# Side-chain preferences of a minibinder against a NUDIX hydrolase

The target, a NUDIX hydrolase from Methylocystaceae: MSDEILRPWEVRSSRTLLRDRWINLRADHCVTRRGAQLDPYYVLEYEDWVHVVALDEEDRLLLVRQYRHGAGVTSLELPGGKLDAHESDPVAAGARELLEETGHAAPSLRHLARLSPNPATHSNWIHVLYGEGAKEVAPLKLDSGEDIRVERIPWREALALTLGGGIINSQHVGLLIVALAQTKGVKIGG

The starting minibinder, 85 residues long: MLKVVFNKEDLPIAFITYDDDGNVKGLKEPIWKDPNKGKFKIIPFKEVLDSTVKKNDKGKVIEYTFTVIDLDGKEVTKTFKAKPQ

The predicted pose of the binder on its target:
């Protein structure tokens, strides 16, 4: 019985409040294990996301810089995106996103981790993918509507940027630290 | 795990996904319209039914052949000539 309050809540009803091409918001009526009523409880529904930690043939991390209107800032980030409608495999989606956003392809990619962007409000997961030996196989599309600048940063410098506030997306800070610790044996303090 | 097949021009032409047992789980096909301008499409397939490889005298894979179900539900054979790796 000591863990009963940690078990899933009852969902008595759900209704969609807003669904368009960008947002899928629902409101749940939940009852907790202690009988507390939570109505509405808001959930944002998204497809899973992928982000690729890709090193090129010179051990430089591939990052993208772009404007993010939500915060009104330019952000240095991992390449990535959401799974498309026909995608169920995160590593294949990662290869696609890496190619589309950076013009690079790595000989292989592997899945490192599955993390939540925010388990209180988001239904989806972020898949962290890793590849080495990425090479530029094409320029970015000349007539693309995406305003992205690809940056190639030696991985130790990218780690210093991550630790020093040069990466402002808190999710990407976590993804980068997890990936570099696993793949480069980075030790942080102790 | 994903493996990328490159052709002789070093363009990716297949994304092959393997399950934990090393069996082929999925396939996507980059199709290059204009590589010099970065123009391509990536074609997914619903299912991979079978896969085989051809190797050269040095044991390097030079060709992948797949039997797949395409998005229209049709069974087709796809063959990719690979730069030896």
């Amino acid at each position: 019985m000591s863990d009963e309050i940690l078990r899933p809540w009852e969902v008595r009803s759900s209704r969609t409040l807003l669904r368009d091409r960008w947002i899928n918001l629902r409101a749940d009526h939940c009852v907790t294990r202690r009988g507390a009523q939570l109505d509405p409880y808001y959930v944002l529904e998204y497809e899973d996301w992928v982000h690729v930690v890709a090193l090129d043939e010179e051990d430089r991390l591939l990052l993208v810089r772009q404007y993010r209107h939500g915060a009104g800032v330019t952000s240095l980030e991992l390449p990535g995106g959401k799974l498309d409608a026909h995608e169920s495999d995160p590593v294949a989606a990662g290869a696609r996103e890496l190619l589309e956003e950076t013009g690079h392809a790595a000989p292989s990619l592997r899945h490192l981790a599955r993390l939540s962007p925010n388990p209180a409000t988001h239904s989806n997961w972020i898949h962290v993918l890793y590849g080495e030996g990425a090479k530029e196989v094409a320029p970015l599309k000349l007539d693309s509507g995406e305003d992205i600048r690809v940056e190639r940063i030696p991985w130790r410098e990218a780690l210093a940027l991550t630790l020093g506030g040069g990466i402002i997306n808190s999710q990407h800070v976590g993804l980068l630290i997890v990936a570099l610790a696993q793949t480069k044996g980075v030790k942080i303090g102790g | 795990m994903l493996k990328v097949v490159f052709n002789k021009e070093d363009l990716p032409i297949a994304f092959i996904t393997y399950d934990d047992d090393g069996n082929v789980k999925g396939l996507k096909e980059p199709i290059w319209k204009d590589p010099n301008k970065g123009k391509f499409k990536i074609i997914p397939f619903k299912e991979v039914l079978d896969s085989t490889v051809k190797k050269n005298d040095k044991g390097k894979v030079i060709e992948y052949t797949f039997t797949v179900i395409d998005l229209d539900g049709k069974e087709v054979t796809k063959t990719f000539k690979a730069k030896p790796q």

The site combines a helical face of the target (V91, A92, A95, R96, L99, E100), the segment from A105 to L109, and surrounding loops. The binder's first strand forms backbone hydrogen bonds with target P107 and L109, while side chains from its sheet cover the helix. Throughout, residues numbered above 85 belong to the target and the others to the binder.

All structures and outcomes here come from computed predictions, not from measurements of affinity. Each step mutates the parent sequence, the best design so far, and only improvements are carried forward.

## The rim and the helical face

Step 1 combines K28I and P44A. Binder K28 lies against target A92 and forms a salt bridge with E87, but also sits near the positive R96; P44 grazes H86. Predicted binding after these mutations is about the same, so the parent sequence stays. I28 keeps only A92, and A44 makes no lasting contact. Losing an attraction and a repulsion together may roughly cancel.

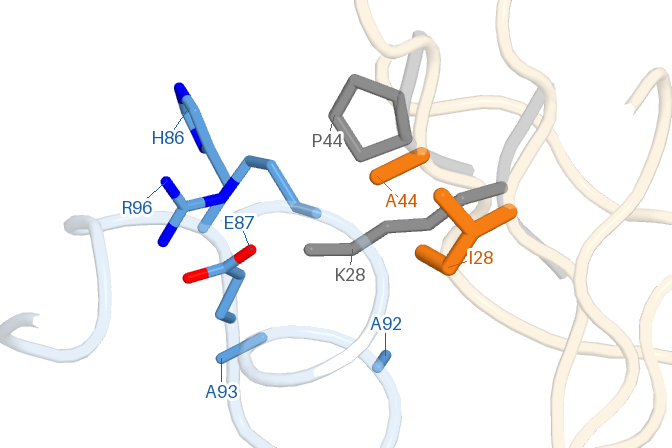
K28I and P44A near target H86, E87, A92 and R96, with old side chains gray, new ones orange and target residues blue. In every panel, a dashed line is a polar contact in that particular model; the discussion ignores those that don't recur across predictions.

Step 2 introduces D10G and P30V. The binder's loop residue D10 forms a salt bridge with target K135, while P30, in the third strand, has no stable contact. The predicted change in binding is an increase, and both mutations enter the parent sequence. G10 and V30 only brush V137 and L99, respectively, and the salt bridges to K135 and D143 disappear. The contacts do not explain the gain, although glycine may relax the loop or valine may suit a strand better than proline.

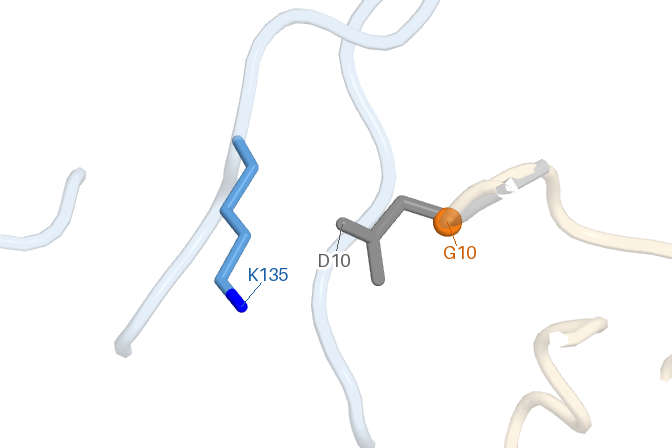
D10G beside target K135.

Step 3 makes F40I in the fourth strand, where the phenylalanine rests on target L99 and E100. In this binder, F40I sharply reduces predicted binding. I40 retains L99 but loses E100, suggesting that a shorter, branched side chain cannot span the surface the ring covers.

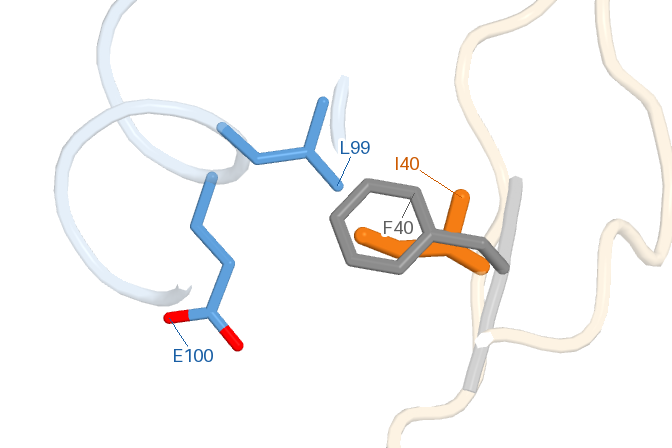
F40I with target L99 and E100.

## The paired strand

Step 4 makes V4T. Binder V4 contacts target P107 and shares a backbone hydrogen bond with it. With V4T in the binder, predicted affinity rises, and the mutation is kept. T4 preserves both interactions and adds a hydrogen bond to the backbone of A106, while binder T17 gains contact with V91. Threonine probably helps by supplying a hydroxyl within nearly the shape of valine.

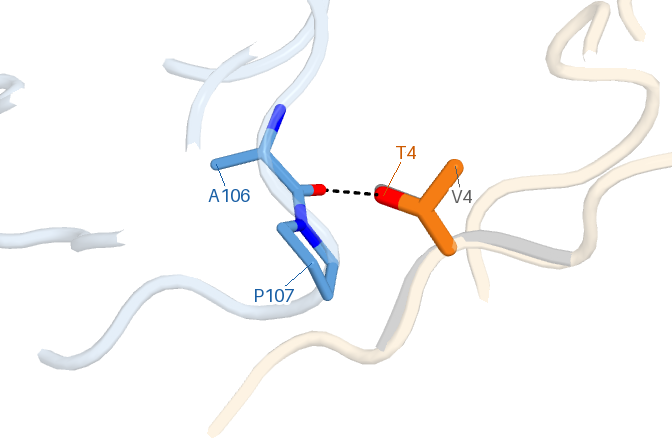
V4T with target A106 and P107.

Step 5 makes L2E. Binder L2 nestles among target V91, A92, A95 and L109, and pairs with the L109 backbone. The computed verdict on binding is little change, and leucine stays. E2 keeps V91, A95 and the pairing, and adds a hydrogen bond to the L109 backbone, which may offset its reduced hydrophobic packing.

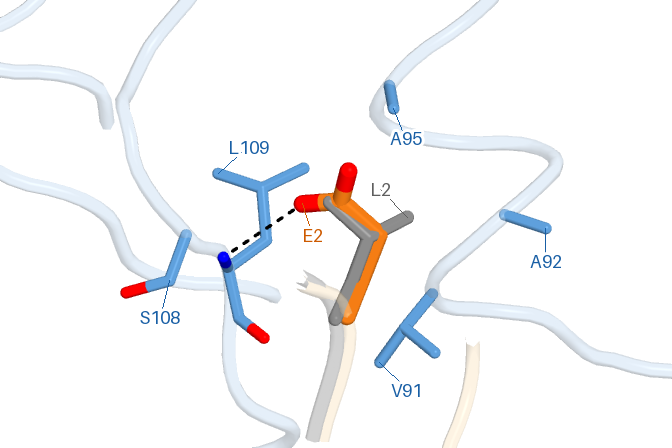
L2E among target V91, A92, A95 and L109.

Step 6 combines M1F and L11M. Binder M1 lightly touches target V91, S108 and L109, and L11 rests on V137. Modelled binding after the pair is essentially the same, and neither is kept. F1 lies against R110 and M11 still meets V137, so these positions appear to tolerate other hydrophobic side chains.

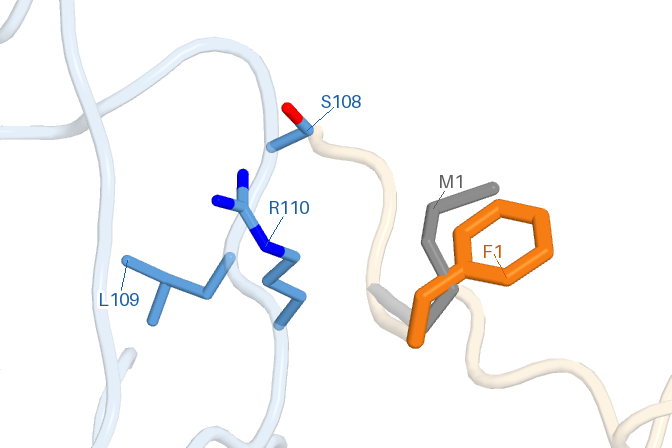
M1F near target S108, L109 and R110.

## The sheet over the helix

Step 7 introduces F15E and F40Y. Binder F15, in the second strand, covers target A95, and F40 covers L99 and E100. The predicted change in binding is a large decrease. E15 scarcely reaches A95, Y40 exchanges E100 for K141, and binder T17 loses its hold on D89. A carboxylate against a nonpolar patch is plausibly costly, but the tyrosine may also contribute.

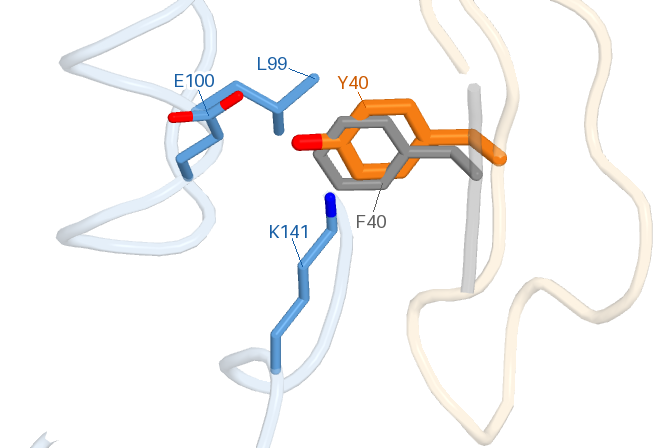
F40Y with target L99, E100 and K141.

Step 8 pairs F15L, again over target A95, with P35I, at a loop proline that skims A138 and P139. In this binder, the pair reduces predicted binding. L15 still contacts A95, and I35 grazes P139. The contacts change too little to explain the loss; a smaller hydrophobic surface or a less rigid loop could be responsible.

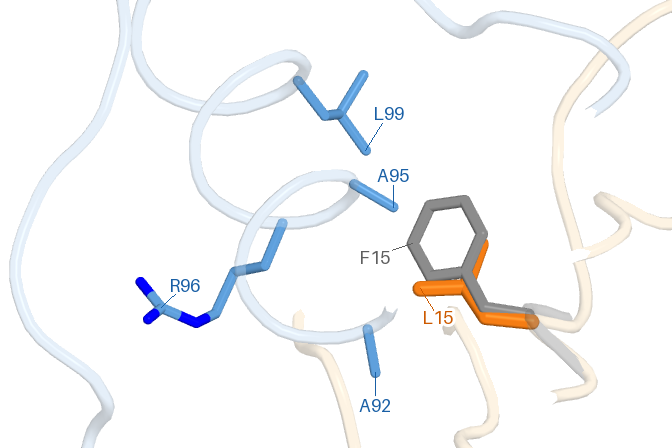
F15L near target A92, A95, R96 and L99.

Step 9 combines G38K and F40L. Binder G38 has glancing contacts with target A138, P139 and K141, and F40 sits on L99 and E100. When both mutations are made, predicted affinity falls. K38 only brushes the target loop, L40 trades E100 for L142, and binder W32 loses L99. Every replacement of F40 has lost E100, which suggests that this contact matters, though G38K may share the blame here.

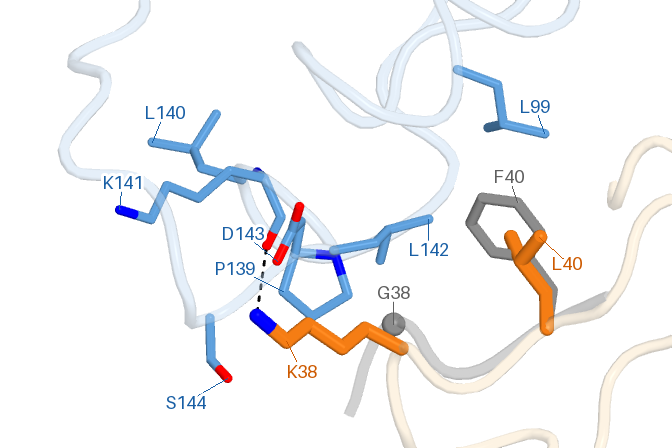
G38K and F40L with target L99 and the stretch from P139 to S144.

## The first strand and the loops

Step 10 makes L2R, replacing the leucine set among target V91, A92, A95 and L109. The computed verdict is much weaker binding, and the binder can no longer be placed reliably on the target. Because glutamate is tolerated here, arginine's length or positive charge is a likelier cause than polarity alone.

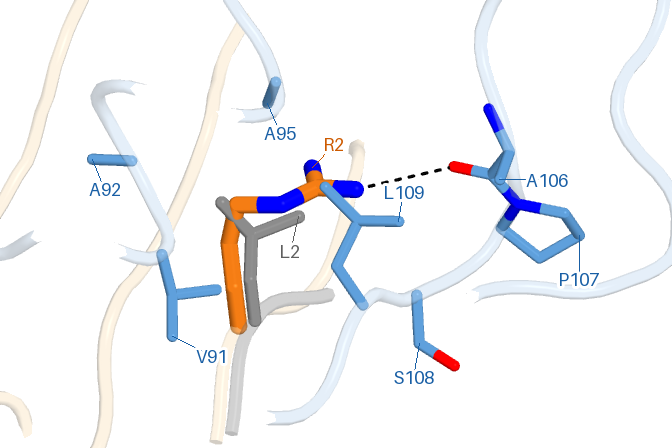
L2R with target V91, A92, A95 and A106 to L109.

Step 11 combines L2F, at the same hydrophobic patch, with K39R, at a lysine that has no persistent target contact in the parent sequence. Predicted binding after these mutations is far weaker. No trustworthy arrangement of the complex emerges, so new contacts cannot be read. The ring may be too bulky, but its effect is not isolated.

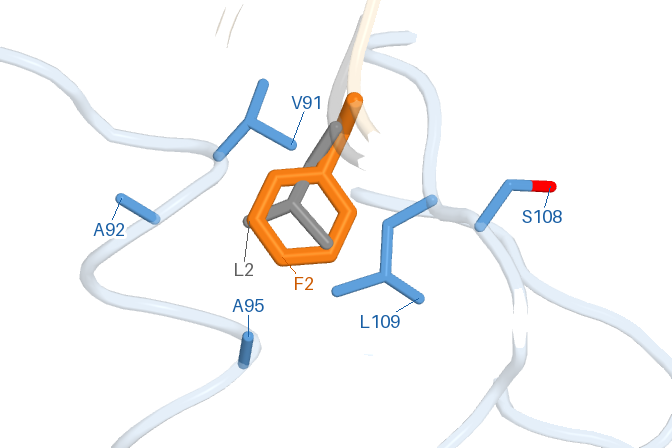
L2F among target V91, A92, A95 and L109.

Step 12 introduces F6L and L71V. Binder F6 lies on target A105 and P107, whereas loop residue L71 has no steady partner. The expected change in binding is a large decrease. Neither new residue holds a target contact, and binder K83 now sits near the like-charged K135. Aromatic rings pack well against proline, so losing F6 is a plausible cause, although L71V may also matter.

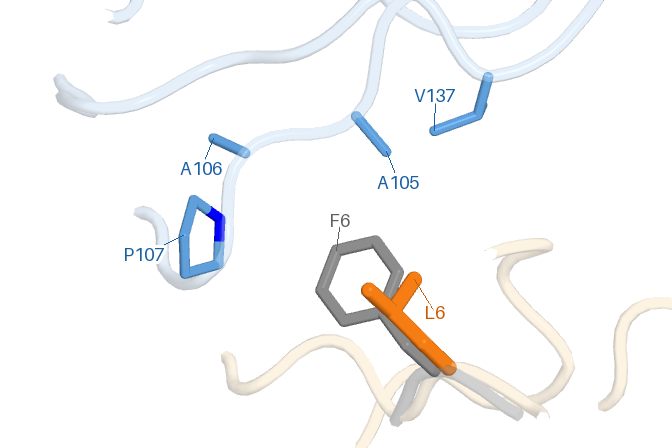
F6L with target A105, A106, P107 and V137.

Step 13 makes L71D alone, at that same loop leucine without a stable contact. In this binder, L71D reduces predicted binding. D71 also makes no lasting contact, so the interface offers no direct explanation. The loop may prefer a nonpolar residue here.

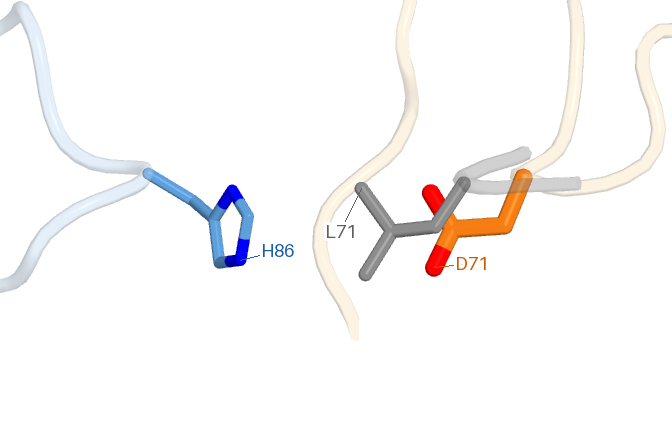
L71D near target H86.

Step 14 pairs L2F with K37Q. Binder L2 contacts target V91, A92, A95 and L109, and K37 skims P139 through L142. With these mutations in the binder, predicted affinity falls steeply. Q37 keeps the same light contacts. F2 retains the leucine's neighbours and adds S108, but loses the backbone hydrogen bond to L109, and the salt bridge from binder K25 to D89 also goes. Together with step 11, this suggests that the ring disturbs the strand pairing.

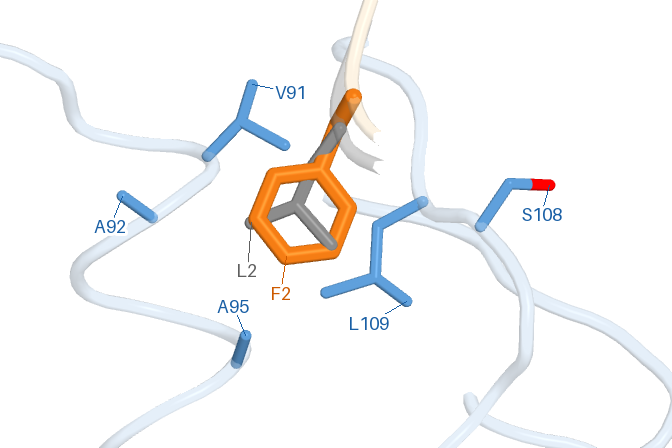
L2F with target V91, A92, A95, S108 and L109.

## The third strand at the rim

Step 15 combines K28S and I69L. Binder K28 still touches target A92 and pairs with E87 close to R96, while I69, in the sixth strand, has no regular contact. The computed verdict is improved binding, and both mutations join the parent sequence. Neither new residue holds a target contact. Relief of repulsion from R96 may help, but step 1 removes the same charge without gain, so serine's small, polar side chain or the accompanying mutations may make the difference.

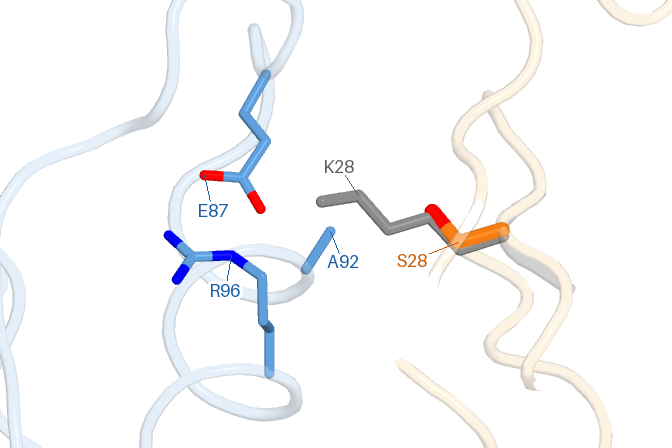
K28S near target E87, A92 and R96.

Step 16 makes V30I and the reversion L69I. Binder V30 grazes target L99, and L69 has no stable contact. Predicted binding after the pair is about the same, and the parent sequence stands. Neither isoleucine engages the target steadily. This hints that K28S matters more than I69L in step 15, although V30I prevents a clean comparison.

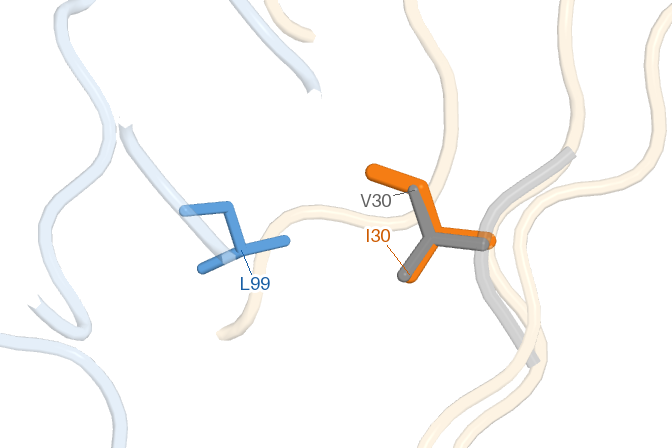
V30I beside target L99.

## The whole interface

The best design comes from step 15 and carries V4T, D10G, K28S, P30V and I69L. It is predicted to bind far better than the starting design, and its interface is modelled with confidence.

Its sequence: MLKTVFNKEGLPIAFITYDDDGNVKGLSEVIWKDPNKGKFKIIPFKEVLDSTVKKNDKGKVIEYTFTVLDLDGKEVTKTFKAKPQ

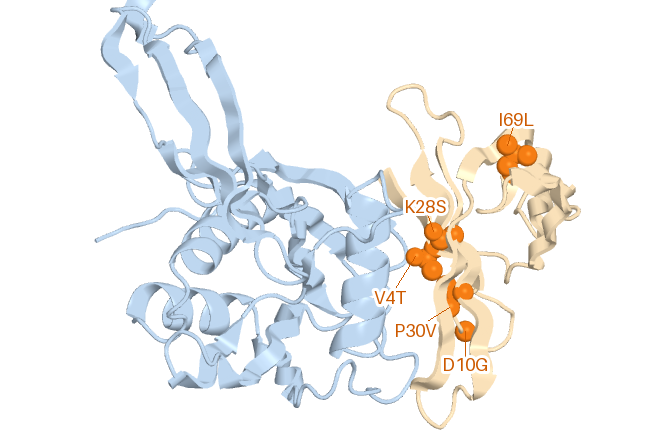
The final complex, with the target pale blue, the binder pale orange and side chains that differ from the start as orange spheres.

The predictions favor a first strand that stays paired with the backbone of target P107 and L109. Along it, binder position 2 suits leucine and tolerates glutamate, position 4 gains from a threonine that bonds to A106, and position 6 appears to need phenylalanine against A105 and P107. Over the helix, they favor binder F15 on A95 and F40 across L99 and E100. Binder P12, T17, W32 and I42 add packing and K25 pairs with target D89, though these positions are untested.

At the rim, the favored design has small residues at binder positions 10 and 28, whose salt bridges appear dispensable, and keeps L71, which rests on target H86 in the final model. The predictions argue against arginine at position 2, isoleucine at 40 and aspartate at 71. On the less certain evidence of paired mutations, they also disfavor phenylalanine at 2 and the other replacements tried for the rings at 6, 15 and 40.